Engineer: The target is a GTP-binding protein from Gammaproteobacteria, possibly just one domain of it. Its surface mixes charged and nonpolar side chains, so a nanobody has to cover greasy patches without leaving buried polar groups unpaired.

The target sequence is MRYTRNMVTGASTANLAIILIDARNGVVEQTIRHSYLVSLLGIKHIVVCINKMDMVDYSGDVYHSIIDKYRVLAQQLKLQDVTYIPVSALK

The starting nanobody is QVQLVESGGGLVQAGGSLRLSCAASGSISSFYLMGWYRQAPGKQRELVATIFETGVIYYADSVKGRFTISRDNAKNTVYLQMNSLKPEDTAVYYCRHYAQRSPYSVTYWGQGTQVTVSS

Modelled complex:
Amino acid sequence: MRYTRNMVTGASTANLAIILIDARNGVVEQTIRHSYLVSLLGIKHIVVCINKMDMVDYSGDVYHSIIDKYRVLAQQLKLQDVTYIPVSALK
Amino acid sequence: QVQLVESGGGLVQAGGSLRLSCAASGSISSFYLMGWYRQAPGKQRELVATIFETGVIYYADSVKGRFTISRDNAKNTVYLQMNSLKPEDTAVYYCRHYAQRSPYSVTYWGQGTQVTVSS
Repeated sequence: MRYTRNMVTGASTANLAIILIDARNGVVEQTIRHSYLVSLLGIKHIVVCINKMDMVDYSGDVYHSIIDKYRVLAQQLKLQDVTYIPVSALK
Repeated sequence: QVQLVESGGGLVQAGGSLRLSCAASGSISSFYLMGWYRQAPGKQRELVATIFETGVIYYADSVKGRFTISRDNAKNTVYLQMNSLKPEDTAVYYCRHYAQRSPYSVTYWGQGTQVTVSS
């Protein structure tokens, strides 16, 4: 889990959290724990990076299944601003 | 409710070019993932190119530098520009799109369009 916190001094800047999911493993217990912590911290903006997509040949089925599973978790945790990004190592 | 229709296939000589189109019709708000697959006789269907709603694009190694995927959101259409075609590119090409339907996504396949590259 990776997140950035900015000091709020009347600016429009908001907290951002980055949740990494290994595309080979999908949503696992560690993912659930990190997402729960993000929810407890009140972080408004979450970016879910579905990492190592090259290791699954950019399979749409893999990407789709991970997003669907995470959306269920996000609804349970009341995470409202979630963005999904496919990520891989450069070749 | 949603239909994907491929067009632009045909017979072409090696070294030639074709542009495939995949038009989506029906009542759908957006696709978060769109892609092209191909299946040659006796082989498994393989991913050729994918474009994500974020703008991230993936190409299979066998087509990199020769094929270009693009989209026109106003027309709900995804394109595959195929240049420098080789006989091994001969296959039925399918588009496949994923759309969100709460809480789960729905996927759609096109009917396929034949591409034949003669030597």

Analyst: All structures and outcomes here are computed, not measured, and may be mistaken. Numbering runs sequentially along each chain, without an antibody scheme. The starting nanobody, our initial parent sequence, has no reliably modelled position on the target.

Engineer: What does Y58L+P103M do?

Analyst: It is predicted to weaken binding. The binder trades a CDR2 aromatic and a rigid CDR3 proline for aliphatic side chains, but its placement stays uncertain, so contacts offer no explanation.

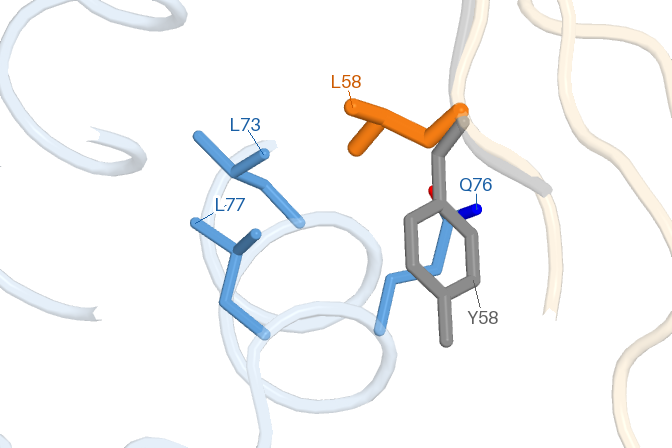
Y58L near target Leu73, Gln76 and Leu77, with the old binder overlaid on the new pose, the old side chain gray, the new one orange and target residues blue. Dashes in these pictures mark polar contacts in a single prediction; a bond that most other predictions lack is treated as absent in the text.

Engineer: And Y104F, in CDR3?

Analyst: It scores below the parent sequence. Only a hydroxyl is removed, but without a dependable pose its role is unclear.

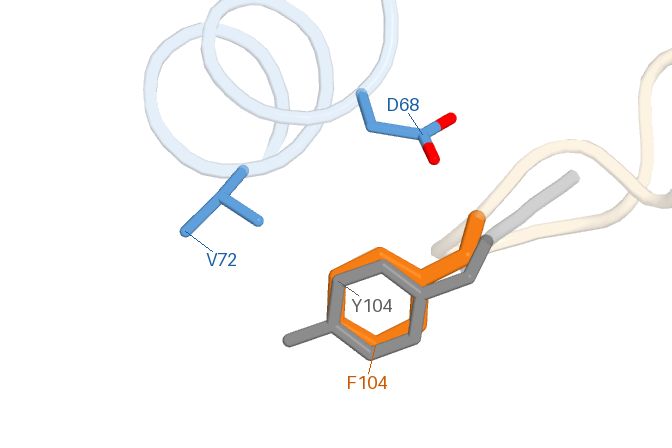
Y104F beside target Asp68 and Val72.

Engineer: How about Y32F+T54P?

Analyst: Predicted binding is weaker. CDR1 loses a hydroxyl and CDR2 gains a backbone-restricting proline, and the binder still finds no definite site.

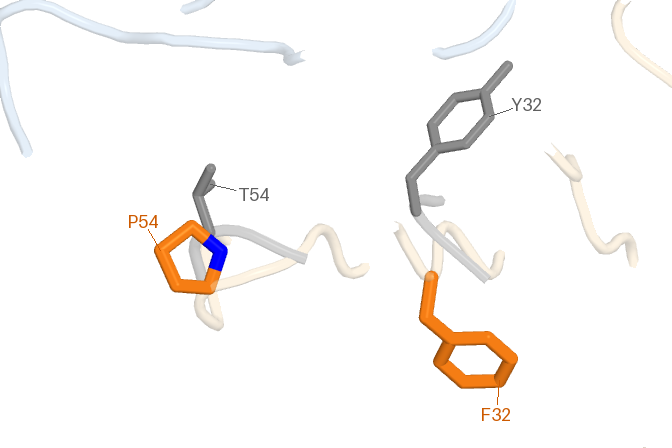
Y32F+T54P, with the old binder overlaid on the new pose and no target residue close enough to draw.

Engineer: What comes of Y32W+Y98G?

Analyst: A poorer predicted binder. CDR1 gets a larger ring while CDR3 loses one altogether, with no trustworthy interface to show which matters.

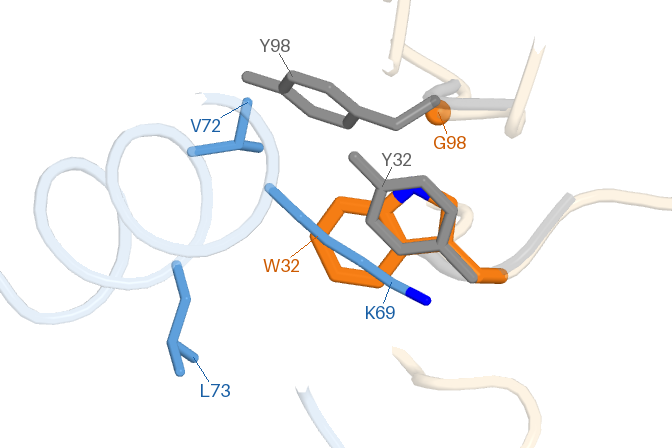
Y32W+Y98G near target Lys69, Val72 and Leu73, with the old binder overlaid on the new pose.

Engineer: And Y32P+Y58I?

Analyst: The pair is predicted to be deleterious. Two binder tyrosines give way to smaller nonpolar residues, and the pose remains unresolved.

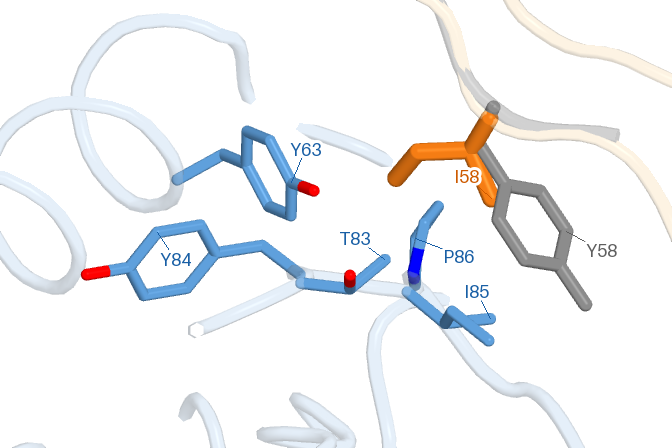
Y58I near target Tyr63, Ile85 and Pro86, with the old binder overlaid on the new pose.

Engineer: What about Y58M+R96Y?

Analyst: This round also scores below the parent sequence. It puts a flexible side chain in CDR2 and removes a positive charge from CDR3, again without credible contacts.

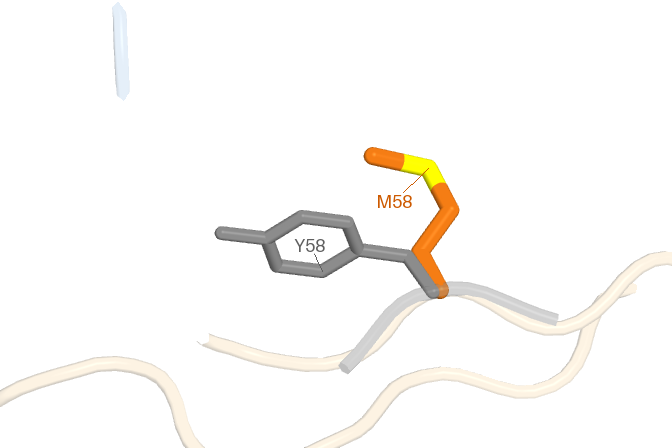
Y58M, with the old binder overlaid on the new pose and no target residue within drawing range.

Engineer: How does F52V+S105T fare?

Analyst: It is predicted to weaken binding. Both new residues, in CDR2 and CDR3, branch close to the backbone, but the docking is too uncertain to blame that.

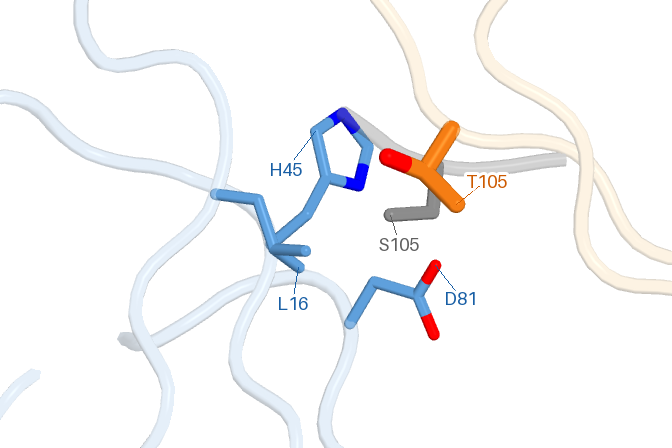
S105T near target Leu16, His45 and Asp81, with the old binder overlaid on the new pose.

Engineer: And Q100R+S105G?

Analyst: Predicted binding is weaker. CDR3 gains a positive charge and backbone freedom, yet no convincing complex emerges.

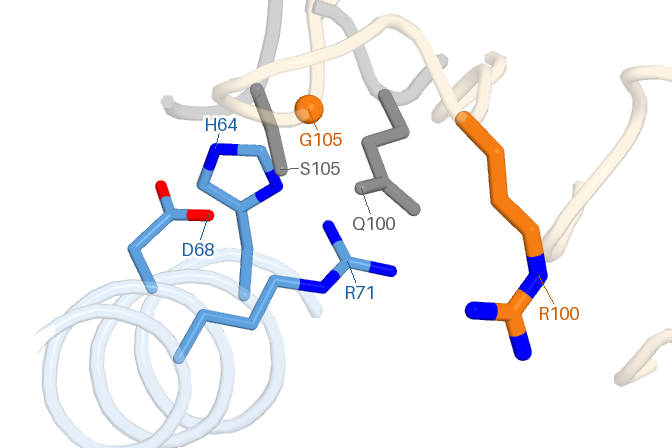
Q100R+S105G beside target His64, Asp68 and Arg71.

Engineer: What about the opposite charge, Q100E?

Analyst: That is a poorer predicted binder too, with its position still in doubt. Neither charged variant improves on the one with neutral glutamine, though arginine came with a second replacement.

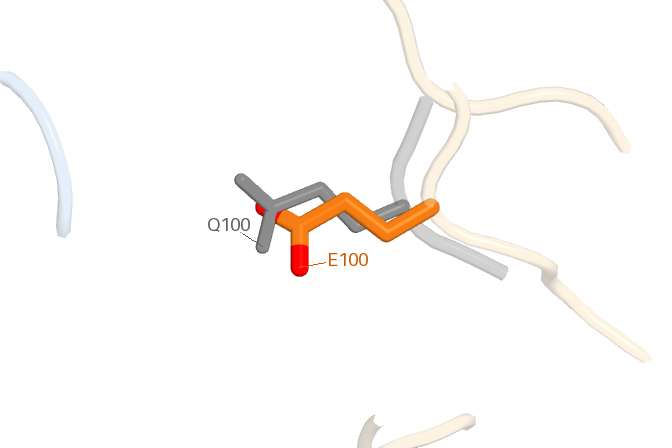
Q100E, with the old binder overlaid on the new pose and no target residue near enough to show.

Engineer: What does L33Q do in CDR1?

Analyst: It is predicted to strengthen binding, and becomes the parent sequence. The binder now has a well-defined pose, in which its Gln33 hydrogen-bonds to His64 on a target helix. Leucine's side chain cannot make that bond, so the amide plausibly helps fix the orientation.

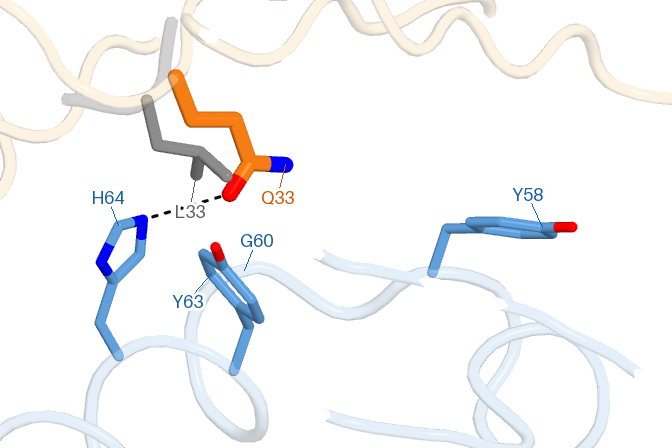
L33Q among target Tyr58, Gly60, Tyr63 and His64.

Engineer: On that background, what about Y98E?

Analyst: Predicted binding is far weaker. The binder's Tyr98, in CDR3, lies against target Gly60 and His64 and hydrogen-bonds to both the side chain and backbone of Asp61. With glutamate, the defined pose disappears. Losing the ring and bringing a negative charge toward Asp61 probably both hurt.

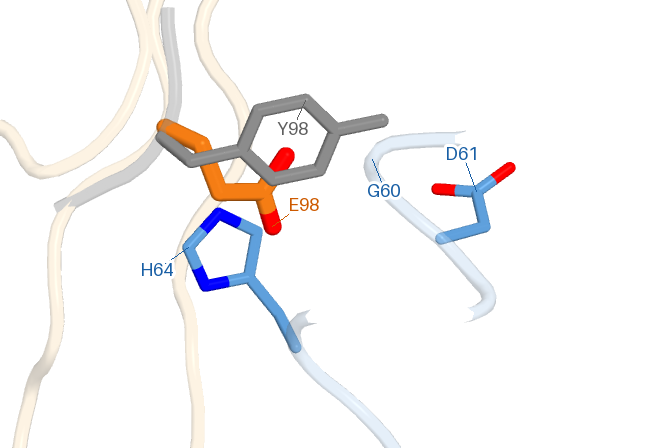
Y98E near target Gly60, Asp61 and His64, with the variant overlaid on the earlier pose.

Engineer: And Y32F+S105L?

Analyst: It scores far below the parent sequence. Binder Tyr32 and Ser105 both touch target His64, and Ser105 hydrogen-bonds to Asp68 through its side chain and backbone. The variant cannot be placed reliably. Leucine would remove a hydroxyl and add bulk beside an acid, a likely cost, though the two replacements are not separated.

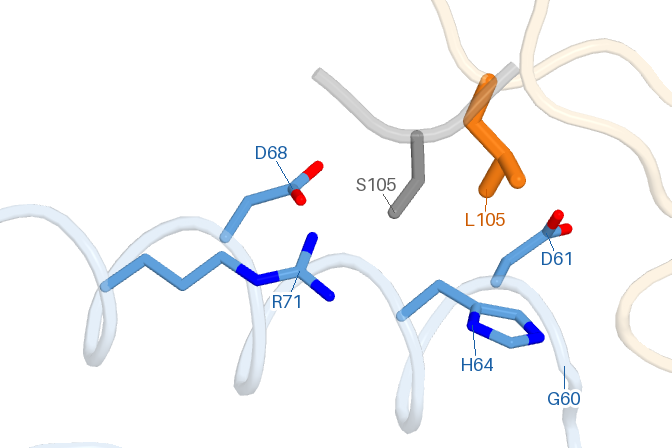
S105L near target Asp61, His64, Asp68 and Arg71.

Engineer: What happens with Y32A+F52Y?

Analyst: It is a much poorer predicted binder. In the parent sequence, Tyr32 covers target His64, while binder Phe52 rests on target Tyr63 and Pro86. The variant loses that clear pose. Alanine may leave a gap, or the added hydroxyl may fit badly against those rings.

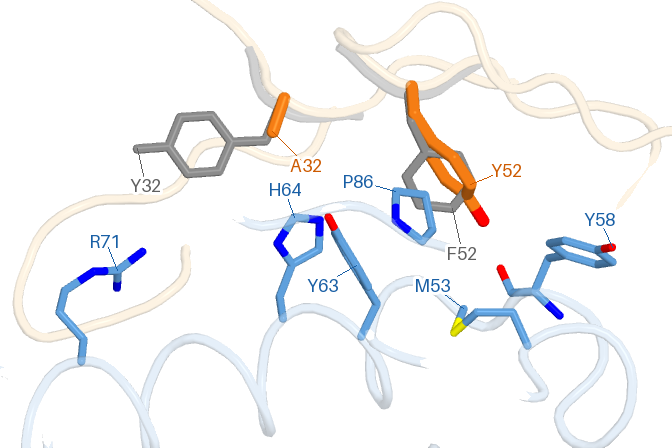
Y32A+F52Y near target Tyr63, His64 and Pro86, with the variant overlaid on the earlier pose.

Engineer: And T54V+P103L?

Analyst: This pair is predicted to be beneficial and is carried forward. Binder Val54 keeps threonine's contact with Ile85 on a target strand, presenting a methyl in place of a hydroxyl. Binder Pro103 only grazes target Asp68 and Arg71, whereas Leu103 sits against Arg71, Val72 and Gln75. The binder's Tyr104 also gains contact with target Asp68 and Val72, and its Ser105 gains a hydrogen bond to His64. CDR3 seems to settle more closely along the helix, but either replacement could contribute.

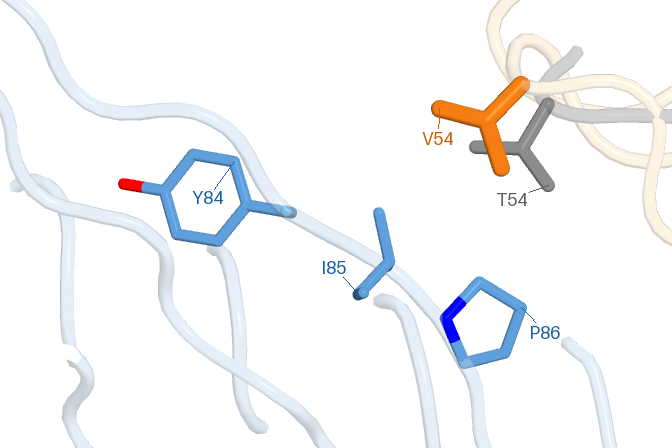
T54V beside target Tyr84, Ile85 and Pro86.

Engineer: What about Y32I+Y58H?

Analyst: Predicted binding is much stronger, and this becomes the parent sequence. Binder Ile32 touches target His64, and binder His58 touches the target's own Tyr58, just as the two tyrosines did. The unchanged partners leave the gain unexplained. Somewhat smaller side chains may fit better, but neither replacement is tested alone.

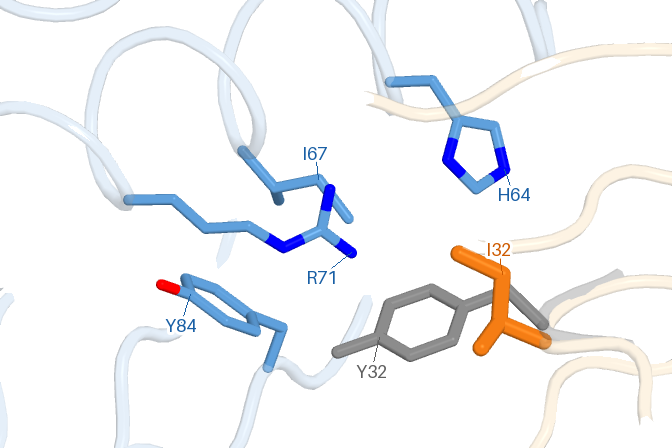
Y32I among target His64, Ile67, Arg71 and Tyr84.

Engineer: And Y98D?

Analyst: It is predicted to weaken binding greatly, so tyrosine stays. Binder Asp98 touches and hydrogen-bonds to target His64, but gives up tyrosine's contact with Gly60 and its bonds to Asp61. The binder's Arg96 now reaches Gly60, while its Ser105 loses the bond to His64. As with glutamate, an acid seems a poor substitute for a ring that can donate a hydrogen bond to Asp61.

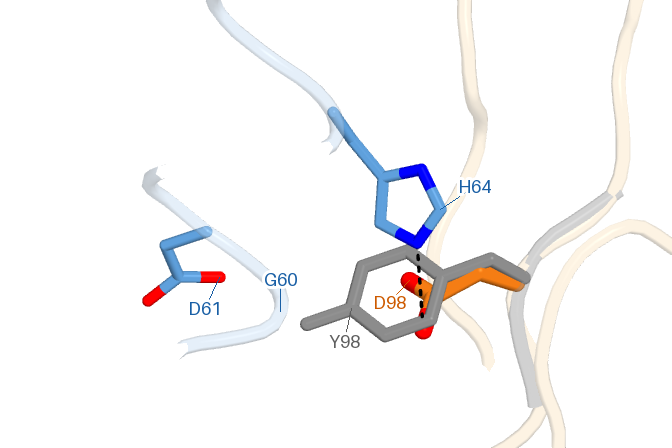
Y98D beside target Gly60, Asp61 and His64.

Engineer: Which design comes out best overall?

Analyst: The one carrying Y32I+L33Q+T54V+Y58H+P103L. It is a far better predicted binder than the start, and its modelled interface is well defined.

Its sequence is QVQLVESGGGLVQAGGSLRLSCAASGSISSFIQMGWYRQAPGKQRELVATIFEVGVIHYADSVKGRFTISRDNAKNTVYLQMNSLKPEDTAVYYCRHYAQRSLYSVTYWGQGTQVTVSS

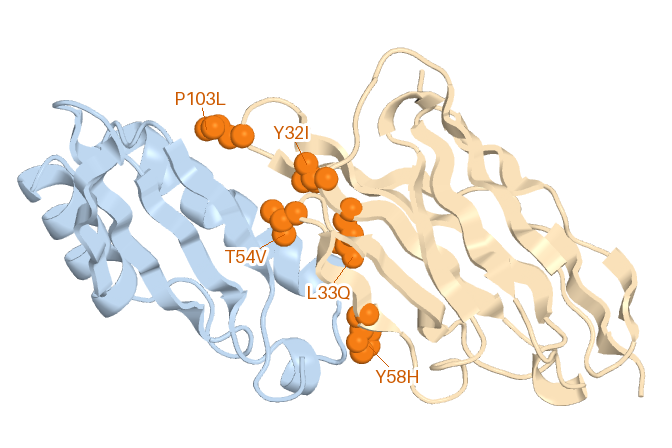
The whole final complex, with the target pale blue, the binder pale orange and side chains that differ from the start as orange spheres.

Engineer: So what does this target want from a binder?

Analyst: The predictions favor polar partners along its helix, with nonpolar cover beside them. Target His64 is central, taking hydrogen bonds from binder Gln33 and Ser105 and contact from Ile32 and Tyr98. Target Asp61 pairs with binder Tyr98 and forms a salt bridge with Arg96. The binder's small Ser105 also bonds to target Asp68 and Arg71, and its neutral Gln100 bonds to Arg71.

Around that network, the models favor hydrophobic side chains: binder Leu103 and Tyr104 over target Val72, Phe52 against Tyr63 and Pro86, and Val54 and Val56 on Ile85 and Pro86 respectively. Binder His58 lies against target Tyr58.

The clearest thing to avoid is an acid at binder position 98. With less certainty, since they come from paired replacements, the predictions also disfavor a bulky nonpolar residue at 105, alanine at 32 and an added hydroxyl at 52.